# Substitutions in a minibinder against a putative pre-16S rRNA nuclease

The starting design was a 73-residue, three-helix minibinder that lay against a putative pre-16S rRNA nuclease from Candidatus Competibacteraceae. All structures and binding outcomes here were computed, and none was measured.

Target sequence: MPDPAAPASATPVSTSARRYRTLLGFDHGGARIGVAVGEELTRAARPLCTLRAQAGEPDWAELKRLLHEWRPDLLIVGIPRHADGSASRSTTAALAFCEQLRTHTGQAVLTVDERLSSREAEQRLTGQSDLSSSSTPRKTTRRKATRQTARQIQDRIDQAAAAVILETWLQQHHPTG

Starting binder: MKSPKDNAIEMLEVVIELLRSNASAFPPEVQKELRELEEEFERAKNSPDWPELAVRIWRLAYRLLRRLRRALR

Folding the sequences together gives this model.
Amino acid sequence: MPDPAAPASATPVSTSARRYRTLLGFDHGGARIGVAVGEELTRAARPLCTLRAQAGEPDWAELKRLLHEWRPDLLIVGIPRHADGSASRSTTAALAFCEQLRTHTGQAVLTVDERLSSREAEQRLTGQSDLSSSSTPRKTTRRKATRQTARQIQDRIDQAAAAVILETWLQQHHPTG
Amino acid sequence: MKSPKDNAIEMLEVVIELLRSNASAFPPEVQKELRELEEEFERAKNSPDWPELAVRIWRLAYRLLRRLRRALR
């Protein structure tokens, strides 16, 4: 006796523990904070926006609006360190930002070491670089340099940095299900 | 639907073009690092070893982004 199944077009996923999360990544700085968005399903990140900051502190209302818009499951912050792993002033500032994020937003916050490598992968890659190649610089269209253009470039740099941080986290971490 | 590799390549192409478009802001030794990044990226895009090669490419791109940010102050 066949049992009628639920409608074929409806497949609930709420009973499974496995879920793909949406993440925001942050590149913290004194004047600006770069933001990227990423998803565990695609394991890829992309630049999103740049938040203003004063002495490393963001406009919290703006940051909360961003969180409301994107509803991330997890926040990732890049933690800069000296090459030998010791802390710098930027290390302390980024860790303080993590605590402020937790306090102001109640969101889960994790970190990426901004040296951006696993030790094993870095060792394999650093041994065989060939530095003698040349490339022809692409001649860019003449552009007038303005304050607005320079600010836009700085914002793009910050957002790109956040995307690289978040991509590194996504490559090193997956949901366990 | 694009693969995670294809998505990452597209993101890195945007980052590398940003660096290249502003390469004149770099001192000569940093311009050499940018050329190294470009060469490694081109080799890695078509390599089955992409996951391991991408780690170095992301690290180089990030270092160059930080240097560009400093140079434009």

Binder helix 3 made much of the interface. Its Trp58, Tyr62, Leu65 and Leu68 covered the target helix from Ile157 to Glu167. Tyr62 also hydrogen-bonded to target Asp27 and Glu114, and Arg69 formed salt bridges with target Asp27 and Asp158. Binder Met11 and Leu18 met the same target helix, while Met1, Pro4 and Asn7 rested on target Leu41 to Ala44.

Each step modified the parent, meaning the best design up to that point.

## Step 1: R56L

Binder Arg56, in helix 3, only grazed target Thr126. With leucine there, the complex was predicted to form more readily, and R56L was carried forward. The binder shifted, and Leu56 settled against target Glu120, Ala121 and Arg124. A compact hydrophobic residue probably suited the alanine and the aliphatic stems of its charged neighbours.

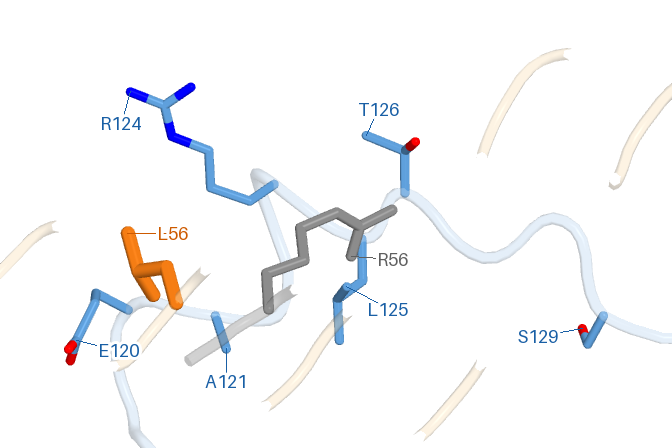
R56L near target Glu120, Ala121, Arg124 and Thr126, with the old side chain gray, the new one orange and target residues blue. Throughout, dashed lines are the polar contacts of just the one model drawn; the text counts only contacts that most of the models share.

## Step 2: M11Q + R69Y + L72F

Binder Met11 lay on target Ala163, Val164 and Glu167, Arg69 paired with Asp27 and Asp158, and Leu72 touched Ile153. Our model suggested that replacing all three greatly hindered recognition. In a different pose, Gln11 hydrogen-bonded to target Arg156, while Tyr69 and Phe72 gathered around Ile153. Losing the salt bridges and methionine's packing could both have contributed.

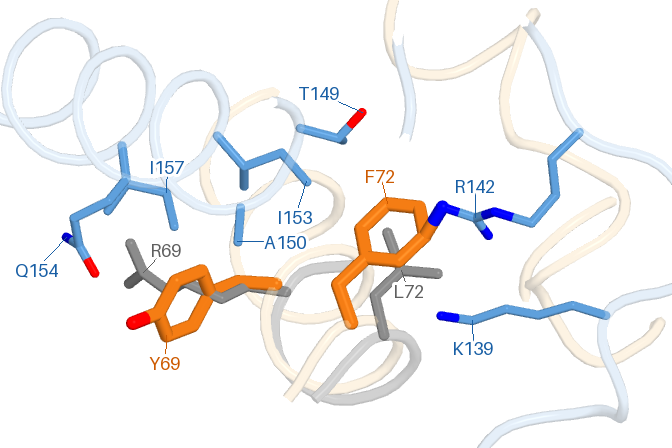
R69Y and L72F near target Thr149, Ala150, Ile153 and Ile157, with the old binder laid onto the new pose.

## Step 3: R67Q

Binder Arg67, in helix 3, brushed target Leu131. For R67Q, the model expected binding to fall. Gln67 found no stable partner, the pose shifted, and binder Arg69 left target Ile157 while Met11 gained Pro47. Arginine's length or charge may have helped indirectly.

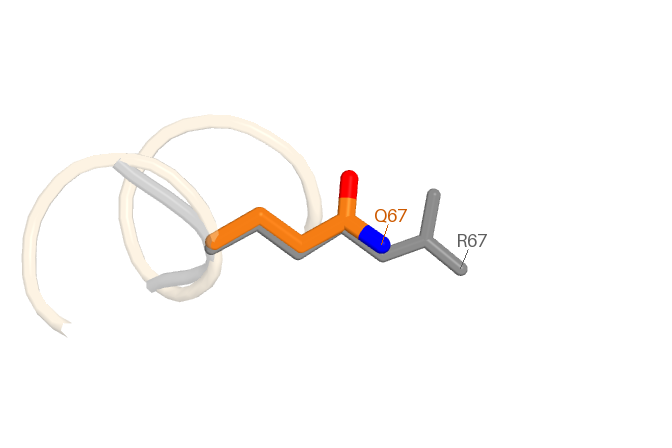
R67Q, with the old binder laid onto the new pose and no target residue near enough to draw.

## Step 4: L56E + R63E + R67I

Binder Leu56 sat against target Glu120, Ala121 and Arg124, while Arg63 and Arg67 skimmed Ser129 and Leu131. With these substitutions, the complex was predicted to form much less readily. Glu56 brought a negative charge close to target Glu120, Glu63 made only glancing contacts, and Ile67 made no lasting ones. The binder shifted, and its Tyr62 lost target Leu116. Charge repulsion was a plausible contributor, though it was not tested alone.

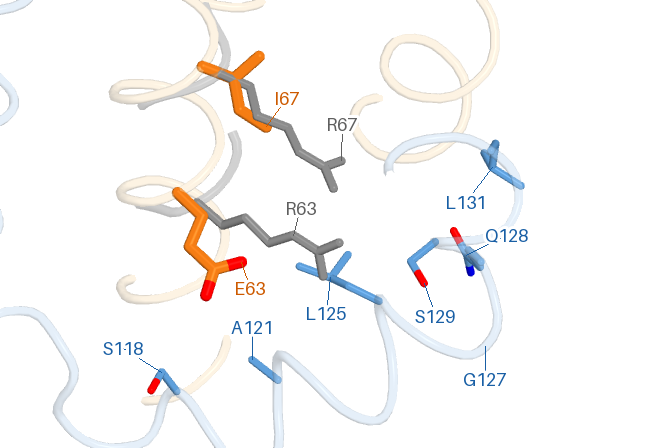
R63E and R67I near target Ser118, Ala121, Leu125, Ser129 and Leu131.

## Step 5: E29K + Y62I + L65M

Binder Glu29, in helix 2, had no regular partner. Tyr62 hydrogen-bonded to target Glu114 and nestled among Leu116, Ala161, Val164 and Ile165, and Leu65 lay on Ala160. Our model suggested that the combination severely hindered recognition. The variant could not be placed reliably, so its contacts were unknown. Removing tyrosine's ring and hydroxyl was one likely cause.

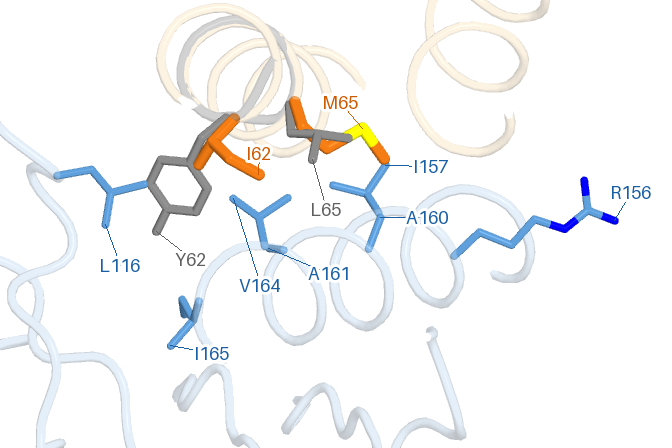
Y62I and L65M laid onto the parent's pose, near target Leu116, Ala160, Ala161, Val164 and Ile165.

## Step 6: R67Y

Binder Arg67, with its light touch on target Leu131, became tyrosine. The model expected binding to fall. Tyr67 held no contact, and binder Met11 traded target Val164 for Pro47. Both single replacements had removed a positive charge, but the sparse contacts did not establish why Arg67 mattered.

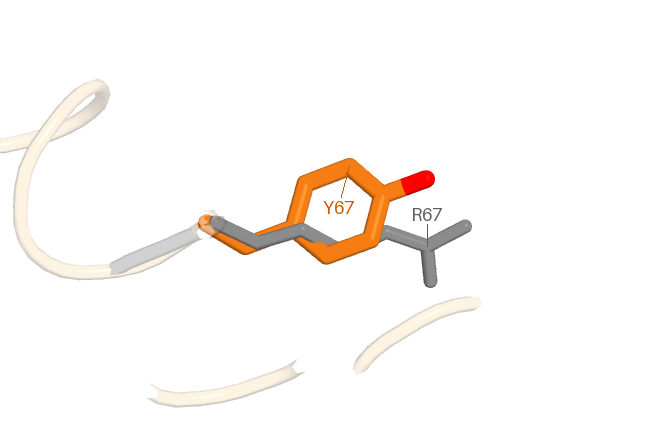
R67Y, with the old binder laid onto the new pose and no target residue within drawing range.

## Step 7: N7A + W58H + R63T

Binder Asn7 hydrogen-bonded to the backbone of target Thr42 and touched Ala44, Trp58 lay on Val164 and Glu167, and Arg63 grazed Ser129. With all three replaced, the complex was predicted to form much more readily, and this variant became the parent.

His58 kept both of tryptophan's partners and added a hydrogen bond to target Glu167. Ala7 only brushed Ala44, and Thr63 had no steady partner. Elsewhere, binder Glu33 reached target Leu131, and Leu65 gained Ala161. A smaller, polar ring may have suited this partly hydrophobic, partly acidic patch, but the gain belonged to the three substitutions together.

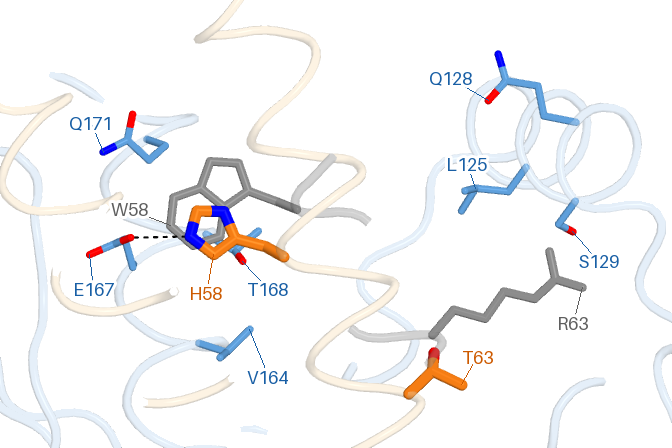
W58H and R63T near target Leu125, Ser129, Val164 and Glu167.

## Step 8: V15T

Binder Val15, in helix 1, lightly touched target Ala160 and Val164. Our model suggested that V15T strongly hindered recognition. Thr15 kept those light contacts, but binder Glu33 and Leu60 lost target Leu131 and Leu125, respectively. The shape hardly changed, so a hydroxyl in nonpolar surroundings may have been the cost.

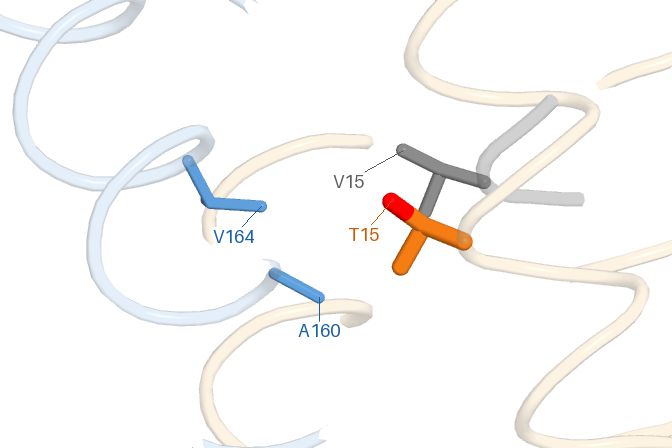
V15T beside target Ala160 and Val164.

## Step 9: Y62Q

Binder Tyr62 hydrogen-bonded to target Glu114 and packed against Leu116, Ala161 and Ile165. For Y62Q, the model expected binding to fall sharply. Gln62 retained only Ala161, and the pose shifted. A new salt bridge from binder Arg66 to target Glu114 did not compensate. The site appeared to need a ring that filled the hydrophobic space and carried a hydroxyl to the glutamate, consistent with step 5.

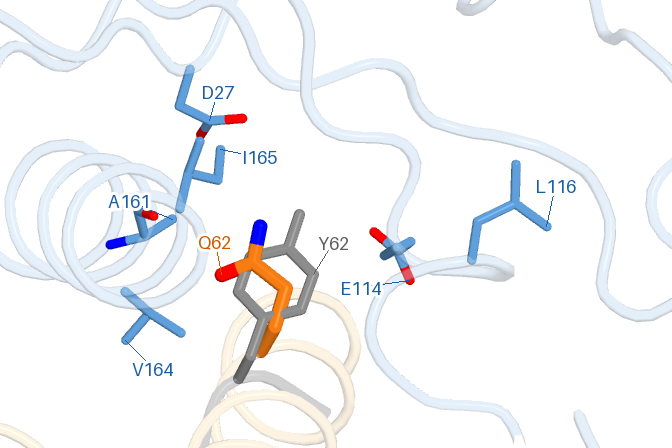
Y62Q near target Asp27, Glu114, Leu116, Ala161 and Ile165.

## Step 10: L18M

Binder Leu18, in helix 1, rested on target Arg156 and Ile157. With methionine there, the complex was predicted to form far less readily. Met18 kept both partners and added Ala160, but the binder shifted, gaining target Gln172 through Val55 and losing Leu131. The contacts did not explain the drop, although leucine's branched shape may have fitted better.

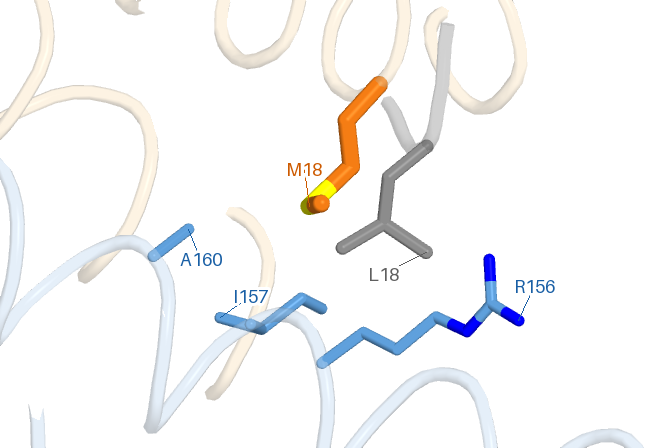
L18M beside target Arg156, Ile157 and Ala160.

## Step 11: E33M + R59M + L65Y

Binder Glu33 touched target Leu131, Arg59 stretched across Leu116, Ser117, Ala121, Glu122 and Leu125, and Leu65 covered Ile157, Ala160 and Ala161. Our model suggested that these substitutions greatly hindered recognition, and no dependable pose emerged. Tyrosine may have been too bulky for leucine's close approach to the alanines, though the other changes could also have mattered.

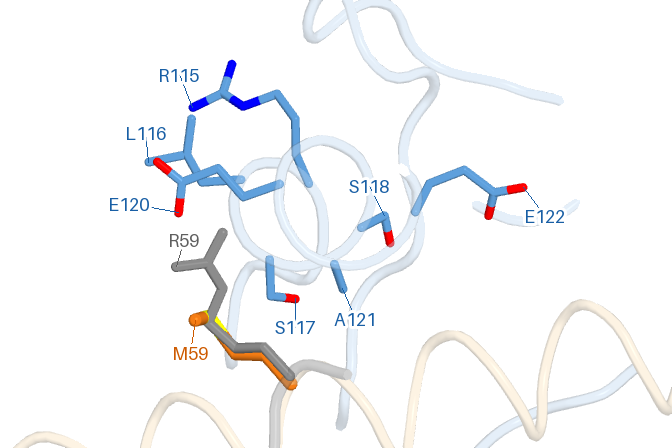
R59M near target Leu116, Ser117, Ala121 and Glu122.

## Step 12: M11F + R59G + L72M

Binder Met11 lay on target Ala163, Val164 and Glu167, Arg59 spanned the patch from Leu116 to Leu125, and Leu72 made a backbone hydrogen bond to Gln154. For this trio, the model expected binding to fall steeply. Phe11 added target Pro47, and Met72 added Ala150 and Ile153, but Gly59 only skimmed Ser117 and Ser118. Glycine gave up packing and may have loosened helix 3, although its effect was not isolated.

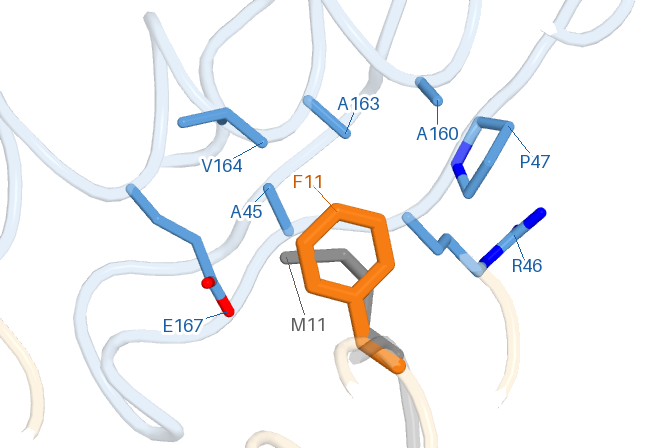
M11F near target Pro47, Ala163, Val164 and Glu167.

## Step 13: E29L + R69L + L72M

Binder Glu29 had no steady partner, Arg69 bridged target Asp27 and Asp158 despite nearby Arg32, and Leu72 bonded through its backbone to Gln154. With these replaced, the complex was predicted to form much less readily, and its pose was uncertain. Leucine could not pair with the aspartates, so the lost salt bridges were a suspect, as in step 2. Both variants also altered position 72.

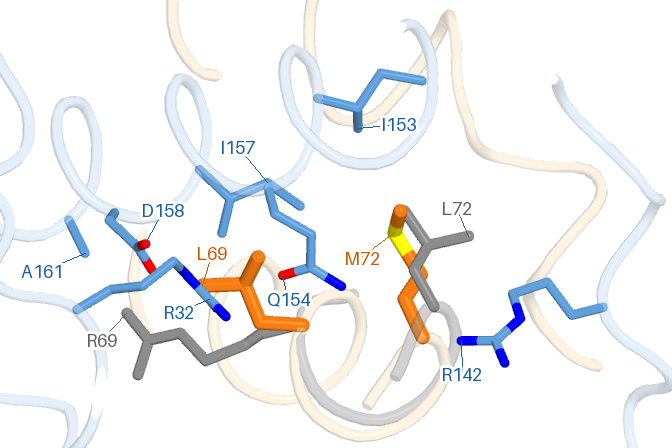
R69L and L72M laid onto the parent's pose, near target Arg32, Gln154, Ile157 and Asp158.

## Step 14: R59Y

Binder Arg59 lay across target Leu116, Ser117, Ala121, Glu122 and Leu125. Our model suggested that R59Y left recognition about the same, and the parent was kept. Tyr59 packed only on Leu125, and binder Glu33 lost target Leu131. Neither arginine's broad reach nor the Glu33 contact therefore seemed essential, which made their loss a weaker explanation for earlier declines.

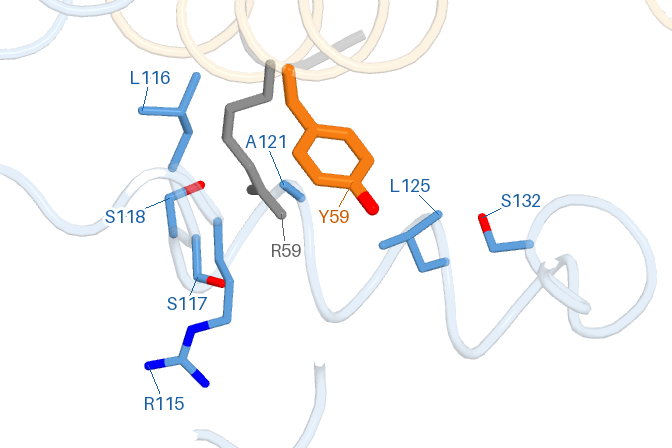
R59Y near target Leu116, Ser117, Ala121 and Leu125.

## Step 15: P27M + R59Q + L65W

Binder Pro27 sat in a loop without a regular partner, Arg59 covered the patch around target Ala121, and Leu65 lay on Ile157, Ala160 and Ala161. The model expected binding to fall markedly for this combination and found no convincing pose. Tryptophan may have crowded the alanines, or losing proline may have altered the loop. All three variants at position 65 lacked a reliable pose, but each carried other substitutions.

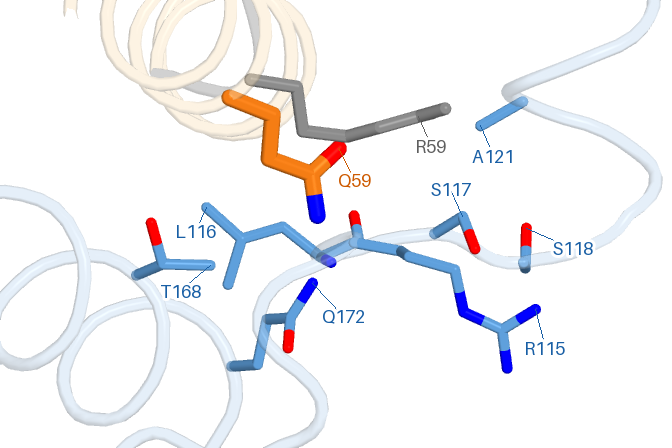
R59Q laid onto the parent's pose, near target Leu116, Ser117, Ser118 and Ala121.

## Step 16: P4L

Binder Pro4, at the start of helix 1, rested on target Thr42 and Arg43. With leucine there, the complex was predicted to form far less readily. Leu4 touched the same residues, so the contacts offered no explanation. Proline's rigidity may have helped start the helix.

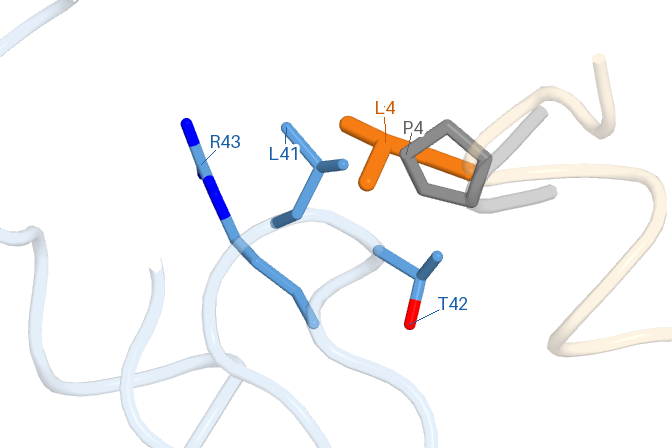
P4L beside target Leu41, Thr42 and Arg43.

## The resulting design

The best design came from step 7 and carried N7A + R56L + W58H + R63T. It was predicted to bind far better than the start, with a confidently modelled interface.

Final binder: MKSPKDAAIEMLEVVIELLRSNASAFPPEVQKELRELEEEFERAKNSPDWPELAVLIHRLAYTLLRRLRRALR

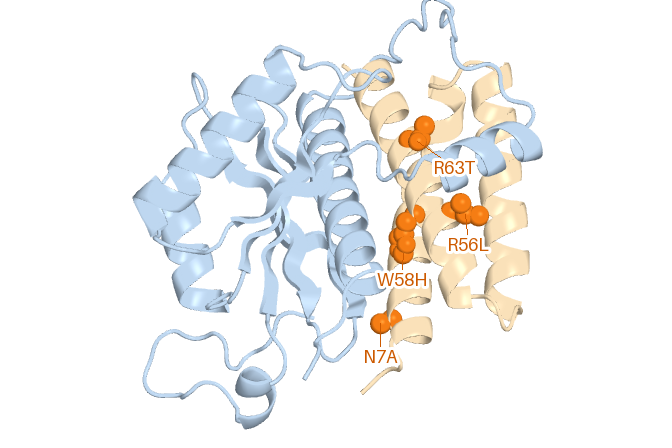
The final complex, with the target pale blue, the binder pale orange and the side chains that differ from the start as orange spheres.

## What the predictions favored

The predictions favored hydrophobic cover along the target helix from Ile157 to Glu167, edged by polar partners. Binder Tyr62 was the clearest anchor, with its ring among target Leu116, Ala161 and Ile165 and a hydrogen bond to Glu114. Single substitutions also supported keeping binder Pro4, Val15, Leu18 and Arg67, and preferred leucine to arginine at 56, against target Ala121.

Evidence from combined substitutions was less direct. It favored binder Met11 over target Ala163 and Val164, a modestly sized Leu65 against Ala160 and Ala161, and a positive Arg69 between Asp27 and Asp158. His58, bonded to target Glu167, was favored in company with Ala7 and Thr63. Position 59 accepted arginine or tyrosine.

The predictions argued against a polar residue at binder position 15, a smaller side chain at 62 and, more tentatively, an acid at 56, a bulky ring at 65 or a neutral residue at 69. Extra contacts alone did not ensure better predicted binding.